# Designing a nanobody against a PAS domain S-box protein

The target is a PAS domain S-box protein from Chloroflexota, possibly a single domain of it: MNLHGKGQATEKSPYDASNELYQALFEQAADGIFIADAQGKYVEVNRCGCEMLGYTREEILALSMADLIPDEDVPLELDTLRASGTLLKERRLRCKDGRLLPVEISARVATASIRVTRIATCD

The starting nanobody, numbered sequentially rather than by an antibody scheme: QVQLQESGGGLVQAGGSLRLSCAASGSISDFSRVGWYRQAPGKEREFVAAIQRFGVLEYADSVKGRFTISRDNAKNTVYLQMNSLKPEDTAVYYCAVRDLGAQRYNYWGQGTQVTVSS

Predicted starting complex, target first:
């Protein structure tokens, strides 16, 4: 008889349930959601964000916001975003397969080092 | 700190080909981008081609289909194969790298002259 692992607590605490709901809503959002630190390095991305660009989550977390901007396009200016606190801008992002994906970026600066970048698929 | 050395420039007739090389003193697989820029007299430096992390390639529209960027990690070298050269391609070509996390290219070579005669 093979015994594998002992059962963990099977009922979720209210904290665990709330965290799981947050993760589901984040992952299932229809828009790509990207969160970066103060230097623009990605710290989170949802499923849509990964799928729209053709990257895995682990690959996105190895990139910065500037890495997705084509070298021919106007560079990302984090100082400008910090000064205004919000940004709505049309851009092209480079997908992993080399495609340019037109997007509308709605970005907001959070306090602390956390940034929320929302990328909606639009033309 | 990384040092970059370009080679392979020269004079070529329109329609000809050249291959530029960029030898790096450090590993180029650890940078976010490795690429080529060029500058003609009296003009601003402009993007030519880059290899990004995970092997993503980017080309300026003016060189697509004619230029090919590649790298040899064992030799720590980046190449730019330039075919179907035009007089408009005449410029000093610079190899450049961008560190992980940097917003701009922060290491540059000294440049190699490419001259395309009509």
């Amino acid at each position: 008889m093979n015994l594998h692992g002992k059962g963990q607590a099977t009922e979720k605490s209210p904290y665990d349930a709330s965290n799981e709901l947050y993760q589901a809503l984040f992952e299932q959002a229809a828009d790509g959601i990207f969160i970066a630190d103060a230097q623009g390095k990605y710290v989170e991305v949802n499923r849509c964000g990964c799928e729209m660009l053709g990257y895995t989550r682990e690959e996105i977390l190895a990139l910065s916001m500037a890495d997705l901007i084509p070298d021919e396009d106007v560079p990302l200016e984090l100082d400008t975003l910090r000064a205004s606190g919000t940004l709505l801008k049309e851009r092209r992002l480079r997908c992993k397969d080399g495609r340019l994906l037109p997007v509308e970026i709605s970005a907001r600066v959070a306090t602390a080092s956390i940034r929320v970048t929302r990328i909606a698929t639009c033309d | 700190q990384v040092q970059l050395q370009e080679s392979g420039g020269g004079l070529v007739q329109a329609g000809g080909s050249l291959r530029l090389s960029c030898a790096a003193s450090g590993s180029i697989s650890d940078f976010s981008r490795v690429g080529w820029y060029r500058q003609a007299p009296g003009k601003e430096r402009e993007f030519v081609a880059a290899i990004q992390r995970f092997g993503v390639l980017e080309y300026a529209d003016s060189v697509k289909g004619r230029f090919t960027i590649s790298r040899d990690n064992a030799k720590n070298t980046v190449y730019l194969q330039m075919n179907s050269l035009k007089p408009e391609d005449t410029a000093v070509y610079y190899c450049a790298v961008r560190d992980l996390g940097a917003q701009r290219y922060n290491y540059w070579g000294q440049g190699t002259q490419v001259t395309v005669s009509s």

Nothing here was measured: every structure and every effect on binding is a computer prediction.

## 1. Arg33Leu and Glu58Trp

Does binding get better or worse with Arg33Leu and Glu58Trp? Much worse, the model predicts, and it can no longer place the nanobody reliably.

In the starting design, Arg33 in CDR1 forms a salt bridge with target Asp71 and hydrogen bonds to the backbone of Ala66, Asp67 and Ile69. Glu58 in CDR2 pairs with target Arg94. Uncharged replacements cannot make either salt bridge, though the two losses cannot be weighed separately here.

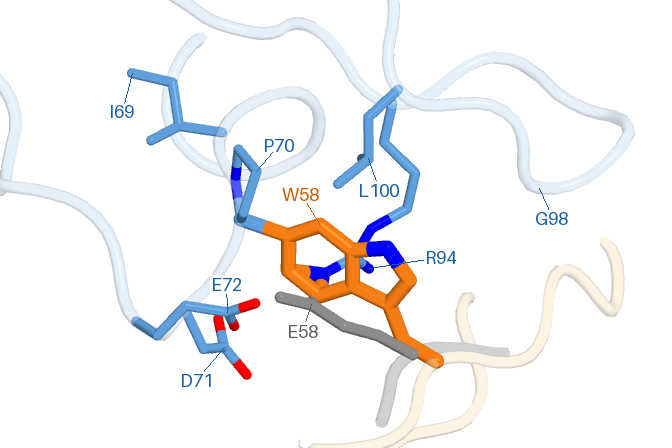
Glu58Trp near target Pro70, Asp71 and Arg94, with the old side chain gray, the new one orange and target residues blue. Dashes in these pictures mark polar contacts in a single prediction; a bond that most other predictions lack is treated as absent in the text.

## 2. Gln52His and Phe54Lys

Is binding preserved with Gln52His and Phe54Lys? No, it is predicted to fall sharply, with no dependable binding position.

Both sit in CDR2. Gln52 only grazes target Asp67 and Arg94, while Phe54 rests against Glu59, Ala62 and Leu63. Trading that ring for a flexible, charged chain may be costly, but the histidine could also contribute.

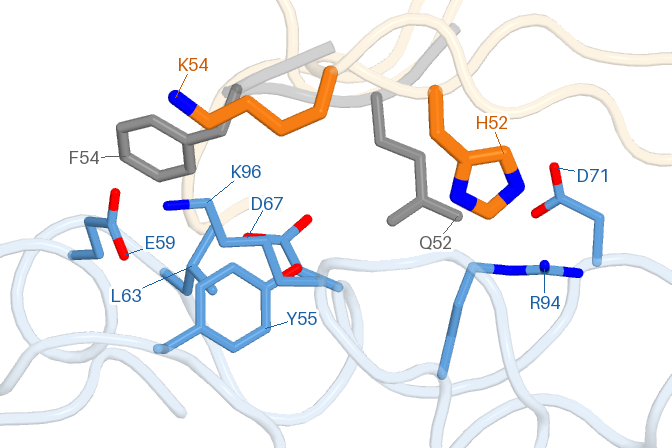
Gln52His and Phe54Lys with target Tyr55, Glu59, Leu63, Asp67 and Arg94.

## 3. Asp30Arg

Does the nanobody lose affinity with Asp30Arg? No, predicted affinity is about the same.

Neither side chain at this CDR1 position keeps contact with the target, which probably explains why reversing the charge is tolerated. Elsewhere, binder Arg98 gains a salt bridge to target Asp71 while Arg33 loses some backbone hydrogen bonds. The starting design remains the current lead.

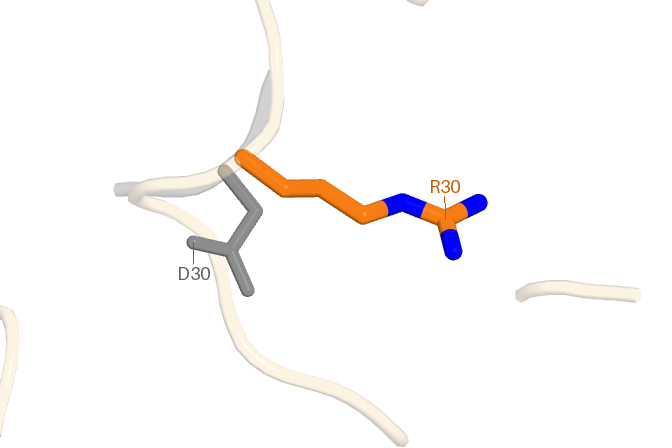
Asp30Arg, with no target residue close enough to draw.

## 4. Asp30Arg and Gln52Leu

Do Asp30Arg and Gln52Leu together gain affinity? Yes, predicted affinity improves, and both enter the current lead.

Arg30 still stays clear of the target, and Leu52 brushes target Asp67 and Arg94 much as glutamine did. Since Asp30Arg alone was neutral, the leucine probably matters, alone or in combination. The contacts do not explain the gain: some even disappear, including the salt bridge from binder Arg98 to target Asp67.

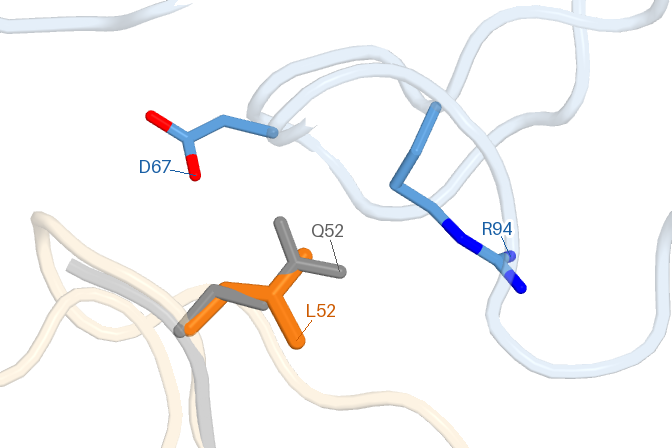
Gln52Leu beside target Asp67 and Arg94.

## 5. Ala102Trp

Is binding stronger or weaker with Ala102Trp? Far weaker, according to the prediction.

Ala102 in CDR3 just reaches target Ala66. Tryptophan extends to Gln39, Gly40 and Leu78, and hydrogen bonds to the backbone of Ala38 and Gln39. However, binder Phe47 loses contact with target Glu72, and binder Arg53 loses its hydrogen bond to target Ala62. The bulky ring may win its new contacts by shifting the rest of the interface.

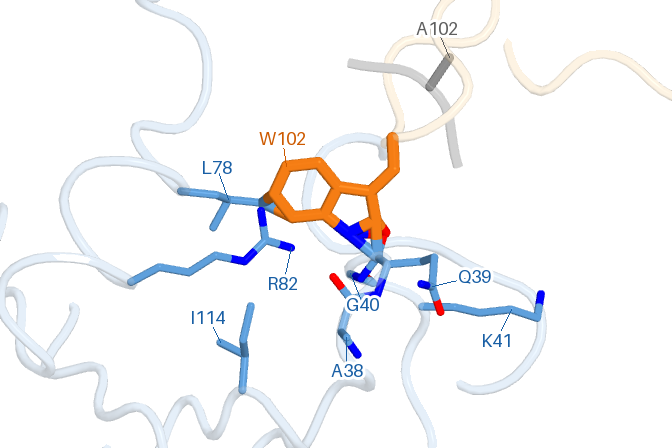
Ala102Trp with target Ala38, Gln39, Gly40 and Leu78.

## 6. Ala50Ser

Does binding hold up with Ala50Ser? It holds and improves in the model, so Ser50 joins the current lead.

Ala50 in CDR2 makes only glancing contact with target Asp71. Serine adds a hydroxyl that hydrogen bonds to it, giving an acidic loop residue another partner for very little added bulk, which is the likely benefit. Binder Arg33 also regains its bond to the target's Ala66 backbone, although binder Ser32 loses one to Asp67.

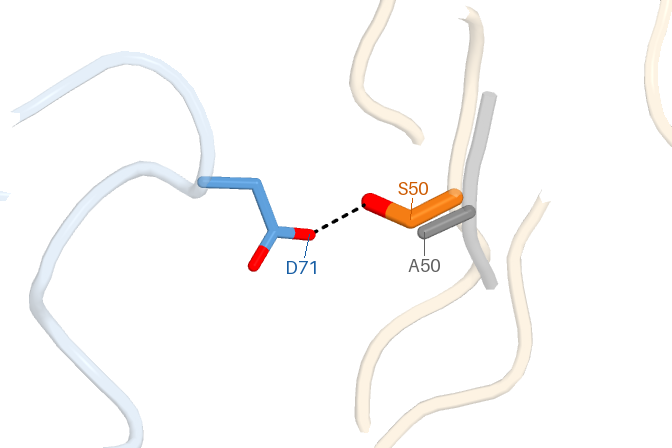
Ala50Ser next to target Asp71.

## 7. Phe54Lys and Gln103Tyr

Do Phe54Lys and Gln103Tyr cost affinity? Yes, the predicted loss is large, and the model finds no convincing complex.

In the current lead, Phe54 lies against target Tyr55, Glu59 and Leu63, and Gln103 in CDR3 touches Ala66 and Leu78. Lys54 has now appeared in two poor designs, which casts suspicion on it, but neither tests it alone.

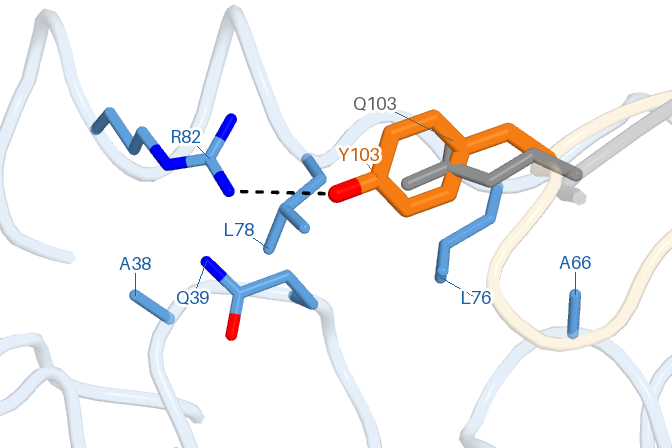
Gln103Tyr near target Ala66, Leu76 and Leu78.

## 8. Glu58Tyr

Is Glu58Tyr an affinity-gaining replacement? No, predicted affinity drops steeply, and the nanobody's position becomes uncertain.

Glu58 sits close to target Asp71, a like charge, so removing it might look attractive. But it also hydrogen bonds to that residue's backbone, leans on Pro70 and forms a salt bridge with Arg94 on a target strand. Tyrosine is bulkier and cannot form the salt bridge, which apparently outweighs any relief from repulsion.

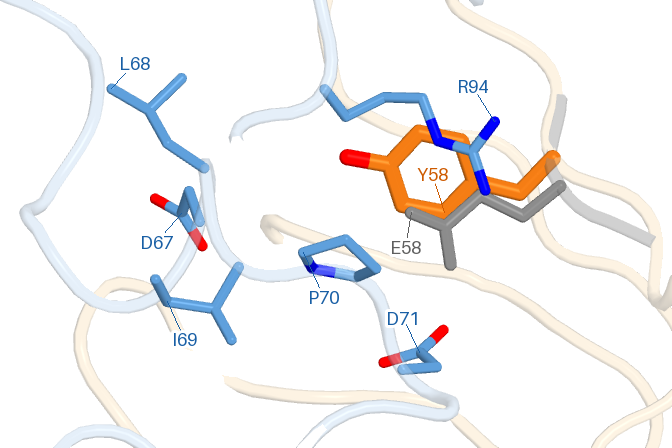
Glu58Tyr among target Pro70, Asp71 and Arg94.

## 9. Phe54Asn

Which way does binding move with Phe54Asn? It is predicted to get worse.

The ring's contacts with target Tyr55, Glu59 and Leu63 give way to a hydrogen bond to the Lys96 backbone. Neighboring binder residues Arg53 and Val56 lose their contacts with target Leu63 and Lys96, respectively. Despite some gains in CDR1 and CDR3, a small polar side chain seems unable to make up for the ring.

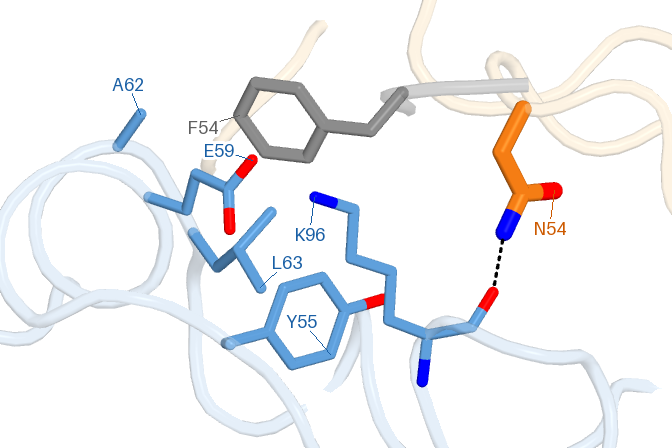
Phe54Asn with target Tyr55, Glu59, Leu63 and Lys96.

## 10. Arg33Tyr and Glu58Met

Is binding maintained with Arg33Tyr and Glu58Met? No, it is expected to be much weaker, and no reliable complex emerges.

Tyrosine can donate a hydrogen bond, but lacks arginine's positive charge for target Asp71. Methionine is roughly glutamate's length, but offers no negative charge to target Arg94. Either loss, or both, could be responsible.

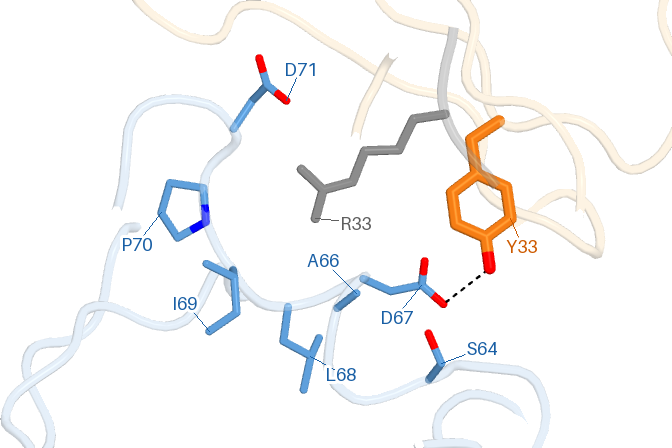
Arg33Tyr near target Ala66, Asp67, Ile69 and Asp71.

## 11. Ser32Lys and Glu58Arg

Is affinity lost with Ser32Lys and Glu58Arg? Yes, heavily in the prediction, which leaves the binding position unresolved.

Ser32 in CDR1 only skims target Asp67. Positive charges might seem suited to Asp67 and Asp71, but Arg58 would also face target Arg94, turning attraction into repulsion. That is a plausible cause, though the lysine's share is unknown.

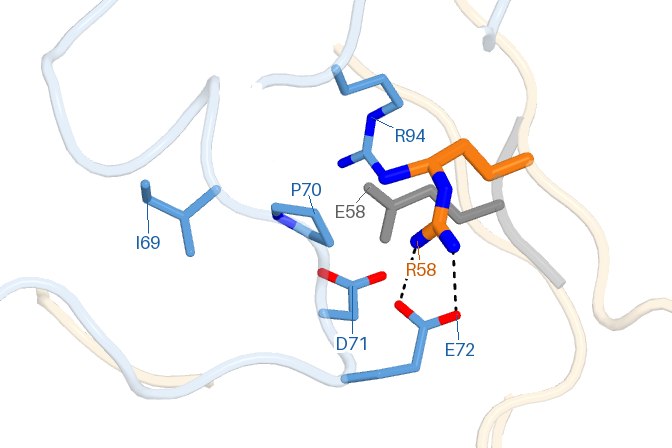
Glu58Arg beside target Asp71, Glu72 and Arg94.

## 12. Phe54Leu

Does Phe54Leu raise affinity? No, computed affinity falls a long way, and the model cannot settle on a complex.

Leucine keeps the position hydrophobic, but is branched where phenylalanine presents a flat face to target Tyr55, Glu59 and Leu63. It fares worse than asparagine, which at least found a hydrogen bond. Hydrophobicity alone seems insufficient, so the ring's shape probably matters.

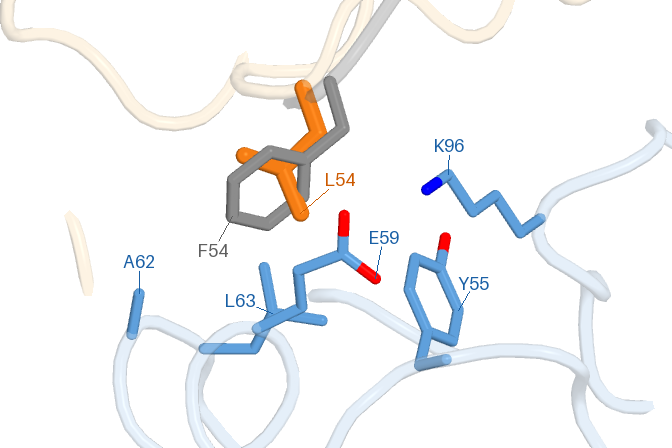
Phe54Leu with target Tyr55, Glu59 and Leu63.

## 13. Arg33Trp

Does Arg33Trp tighten or loosen the nanobody's hold on the target? The hold is predicted to be much looser, and the model offers no trustworthy placement.

Here position 33 changes alone. Arginine both pairs with target Asp71 and donates hydrogen bonds to the backbone of Ala66, Asp67 and Ile69, where a helix runs into a loop. Tryptophan is rigid and neutral, with a single donor, and probably cannot reproduce that network.

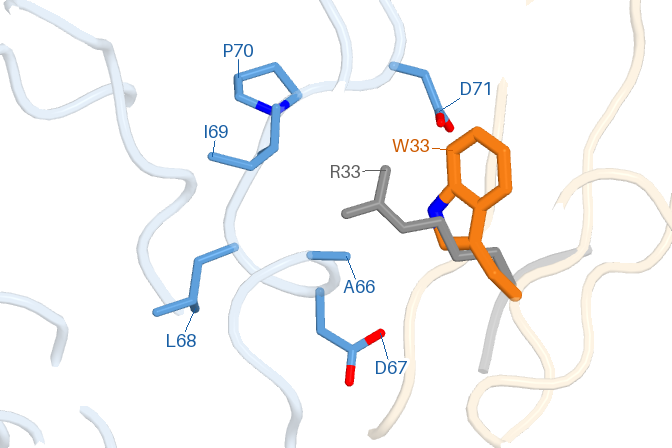
Arg33Trp laid onto the earlier design's pose, near target Ala66, Asp67, Ile69 and Asp71.

## 14. Phe54Tyr and Glu58Lys

Does binding survive Phe54Tyr and Glu58Lys? It is predicted to be greatly reduced, and the complex is again ill-defined.

Tyrosine keeps the ring that meets target Tyr55 and Leu63 and adds a hydroxyl. Lysine puts a positive charge where glutamate paired with target Arg94. That reversal could account for the result, so this design cannot tell us whether Tyr54 is tolerated.

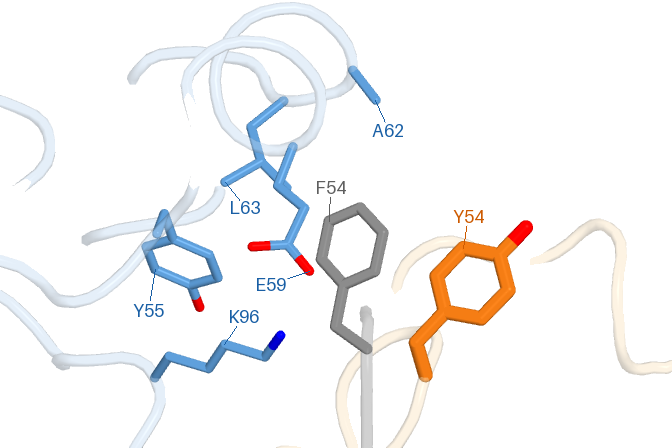
Phe54Tyr laid onto the earlier design's pose, near target Tyr55, Glu59 and Leu63.

## 15. Gln103Met

Does Gln103Met give up affinity? No, modelled affinity is essentially preserved.

Methionine touches target Ala66 and Leu78 just as glutamine does. Both side chains are flexible and similar in length, suggesting that reach matters more here than polarity. With no clear gain, the current lead keeps Gln103.

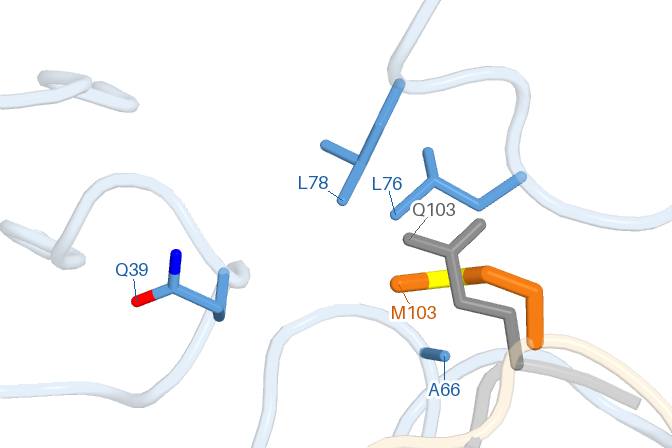
Gln103Met beside target Ala66 and Leu78.

## 16. Leu52Ile and Gly101Asp

Do Leu52Ile and Gly101Asp add affinity? No, they are predicted to reduce it greatly.

Ile52 keeps a faint contact with target Asp67 but loses the one with Arg94. In CDR3, Gly101 grazes target Ser64, whereas Asp101 grazes Lys41. Such small contact changes do not explain the drop. Isoleucine's branching near the backbone, or the loss of glycine's flexibility, might alter a loop.

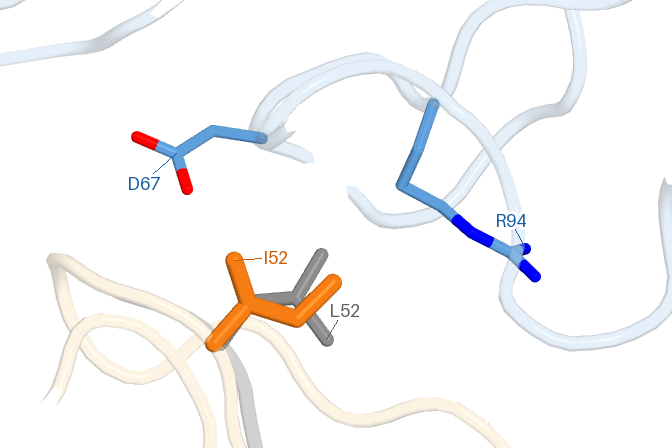
Leu52Ile near target Asp67 and Arg94.

## 17. Gly55Asp and Leu100Pro

Is binding better or worse with Gly55Asp and Leu100Pro? Better, the model predicts, and both pass into the current lead.

Neither position 55 in CDR2 nor position 100 in CDR3 holds a lasting contact with the target, before or after, so contacts offer no explanation. Proline might stiffen CDR3 in a useful shape, but neither replacement is tested alone.

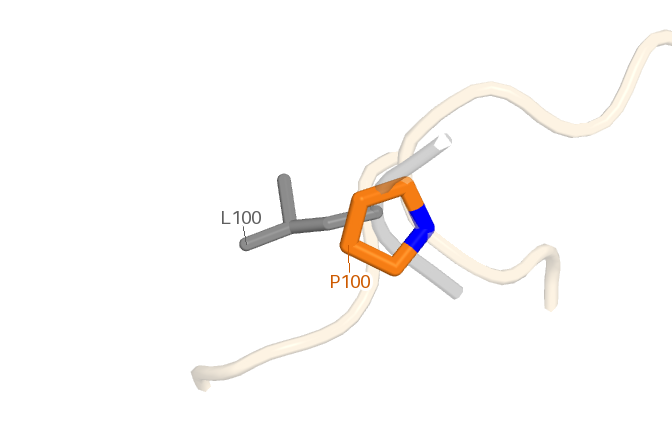
Leu100Pro, with no target residue near enough to draw.

## 18. Leu52Glu and Glu58Tyr

Is binding retained with Leu52Glu and Glu58Tyr? No, predicted binding is far weaker, with no credible position for the nanobody.

In the current lead, Leu52 rests on target Arg94 and Glu58 forms a salt bridge with it. A glutamate at 52 could in principle take over that pairing, but it does not rescue Glu58Tyr, which was already very costly alone.

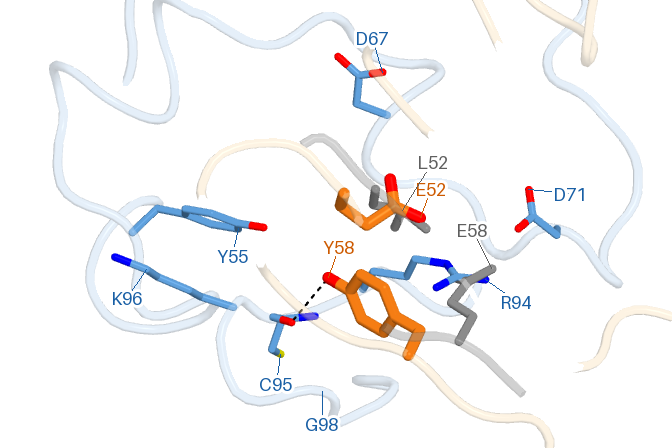
Leu52Glu and Glu58Tyr with target Asp67, Asp71, Arg94 and Lys96.

## What this target wants

The best design is design 17, which carries Asp30Arg, Ala50Ser, Gln52Leu, Gly55Asp and Leu100Pro: QVQLQESGGGLVQAGGSLRLSCAASGSISRFSRVGWYRQAPGKEREFVASILRFDVLEYADSVKGRFTISRDNAKNTVYLQMNSLKPEDTAVYYCAVRDPGAQRYNYWGQGTQVTVSS

Its interface is modelled with confidence, and it is predicted to bind far better than the starting nanobody.

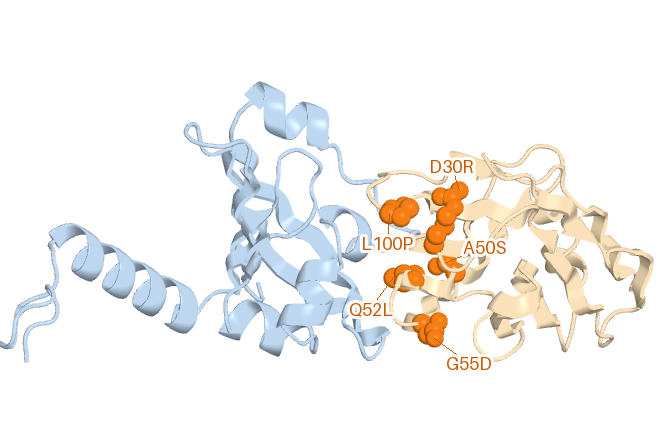
The final complex, with the target pale blue, the binder pale orange and the side chains that differ from the start as orange spheres.

The predictions favor keeping three binder residues. Arg33 supplies a positive charge for target Asp71 and donors for the nearby backbone. Glu58 supplies a negative charge for target Arg94. Phe54 lays a flat ring against target Tyr55, Glu59 and Leu63. Every design that replaces one of them fares worse.

Around these, the predictions favor a small hydrogen bond donor at binder position 50, where serine joins Arg33 and Tyr105 in bonding to target Asp71, and probably leucine at 52, against target Arg94. Position 103 accepts glutamine or methionine beside target Leu78. Asp55 and Pro100 help as a pair without touching the target.

The predictions argue against removing or reversing the charges at 33 and 58, giving up the ring at 54, or adding tryptophan's bulk at 102, even though it makes new contacts.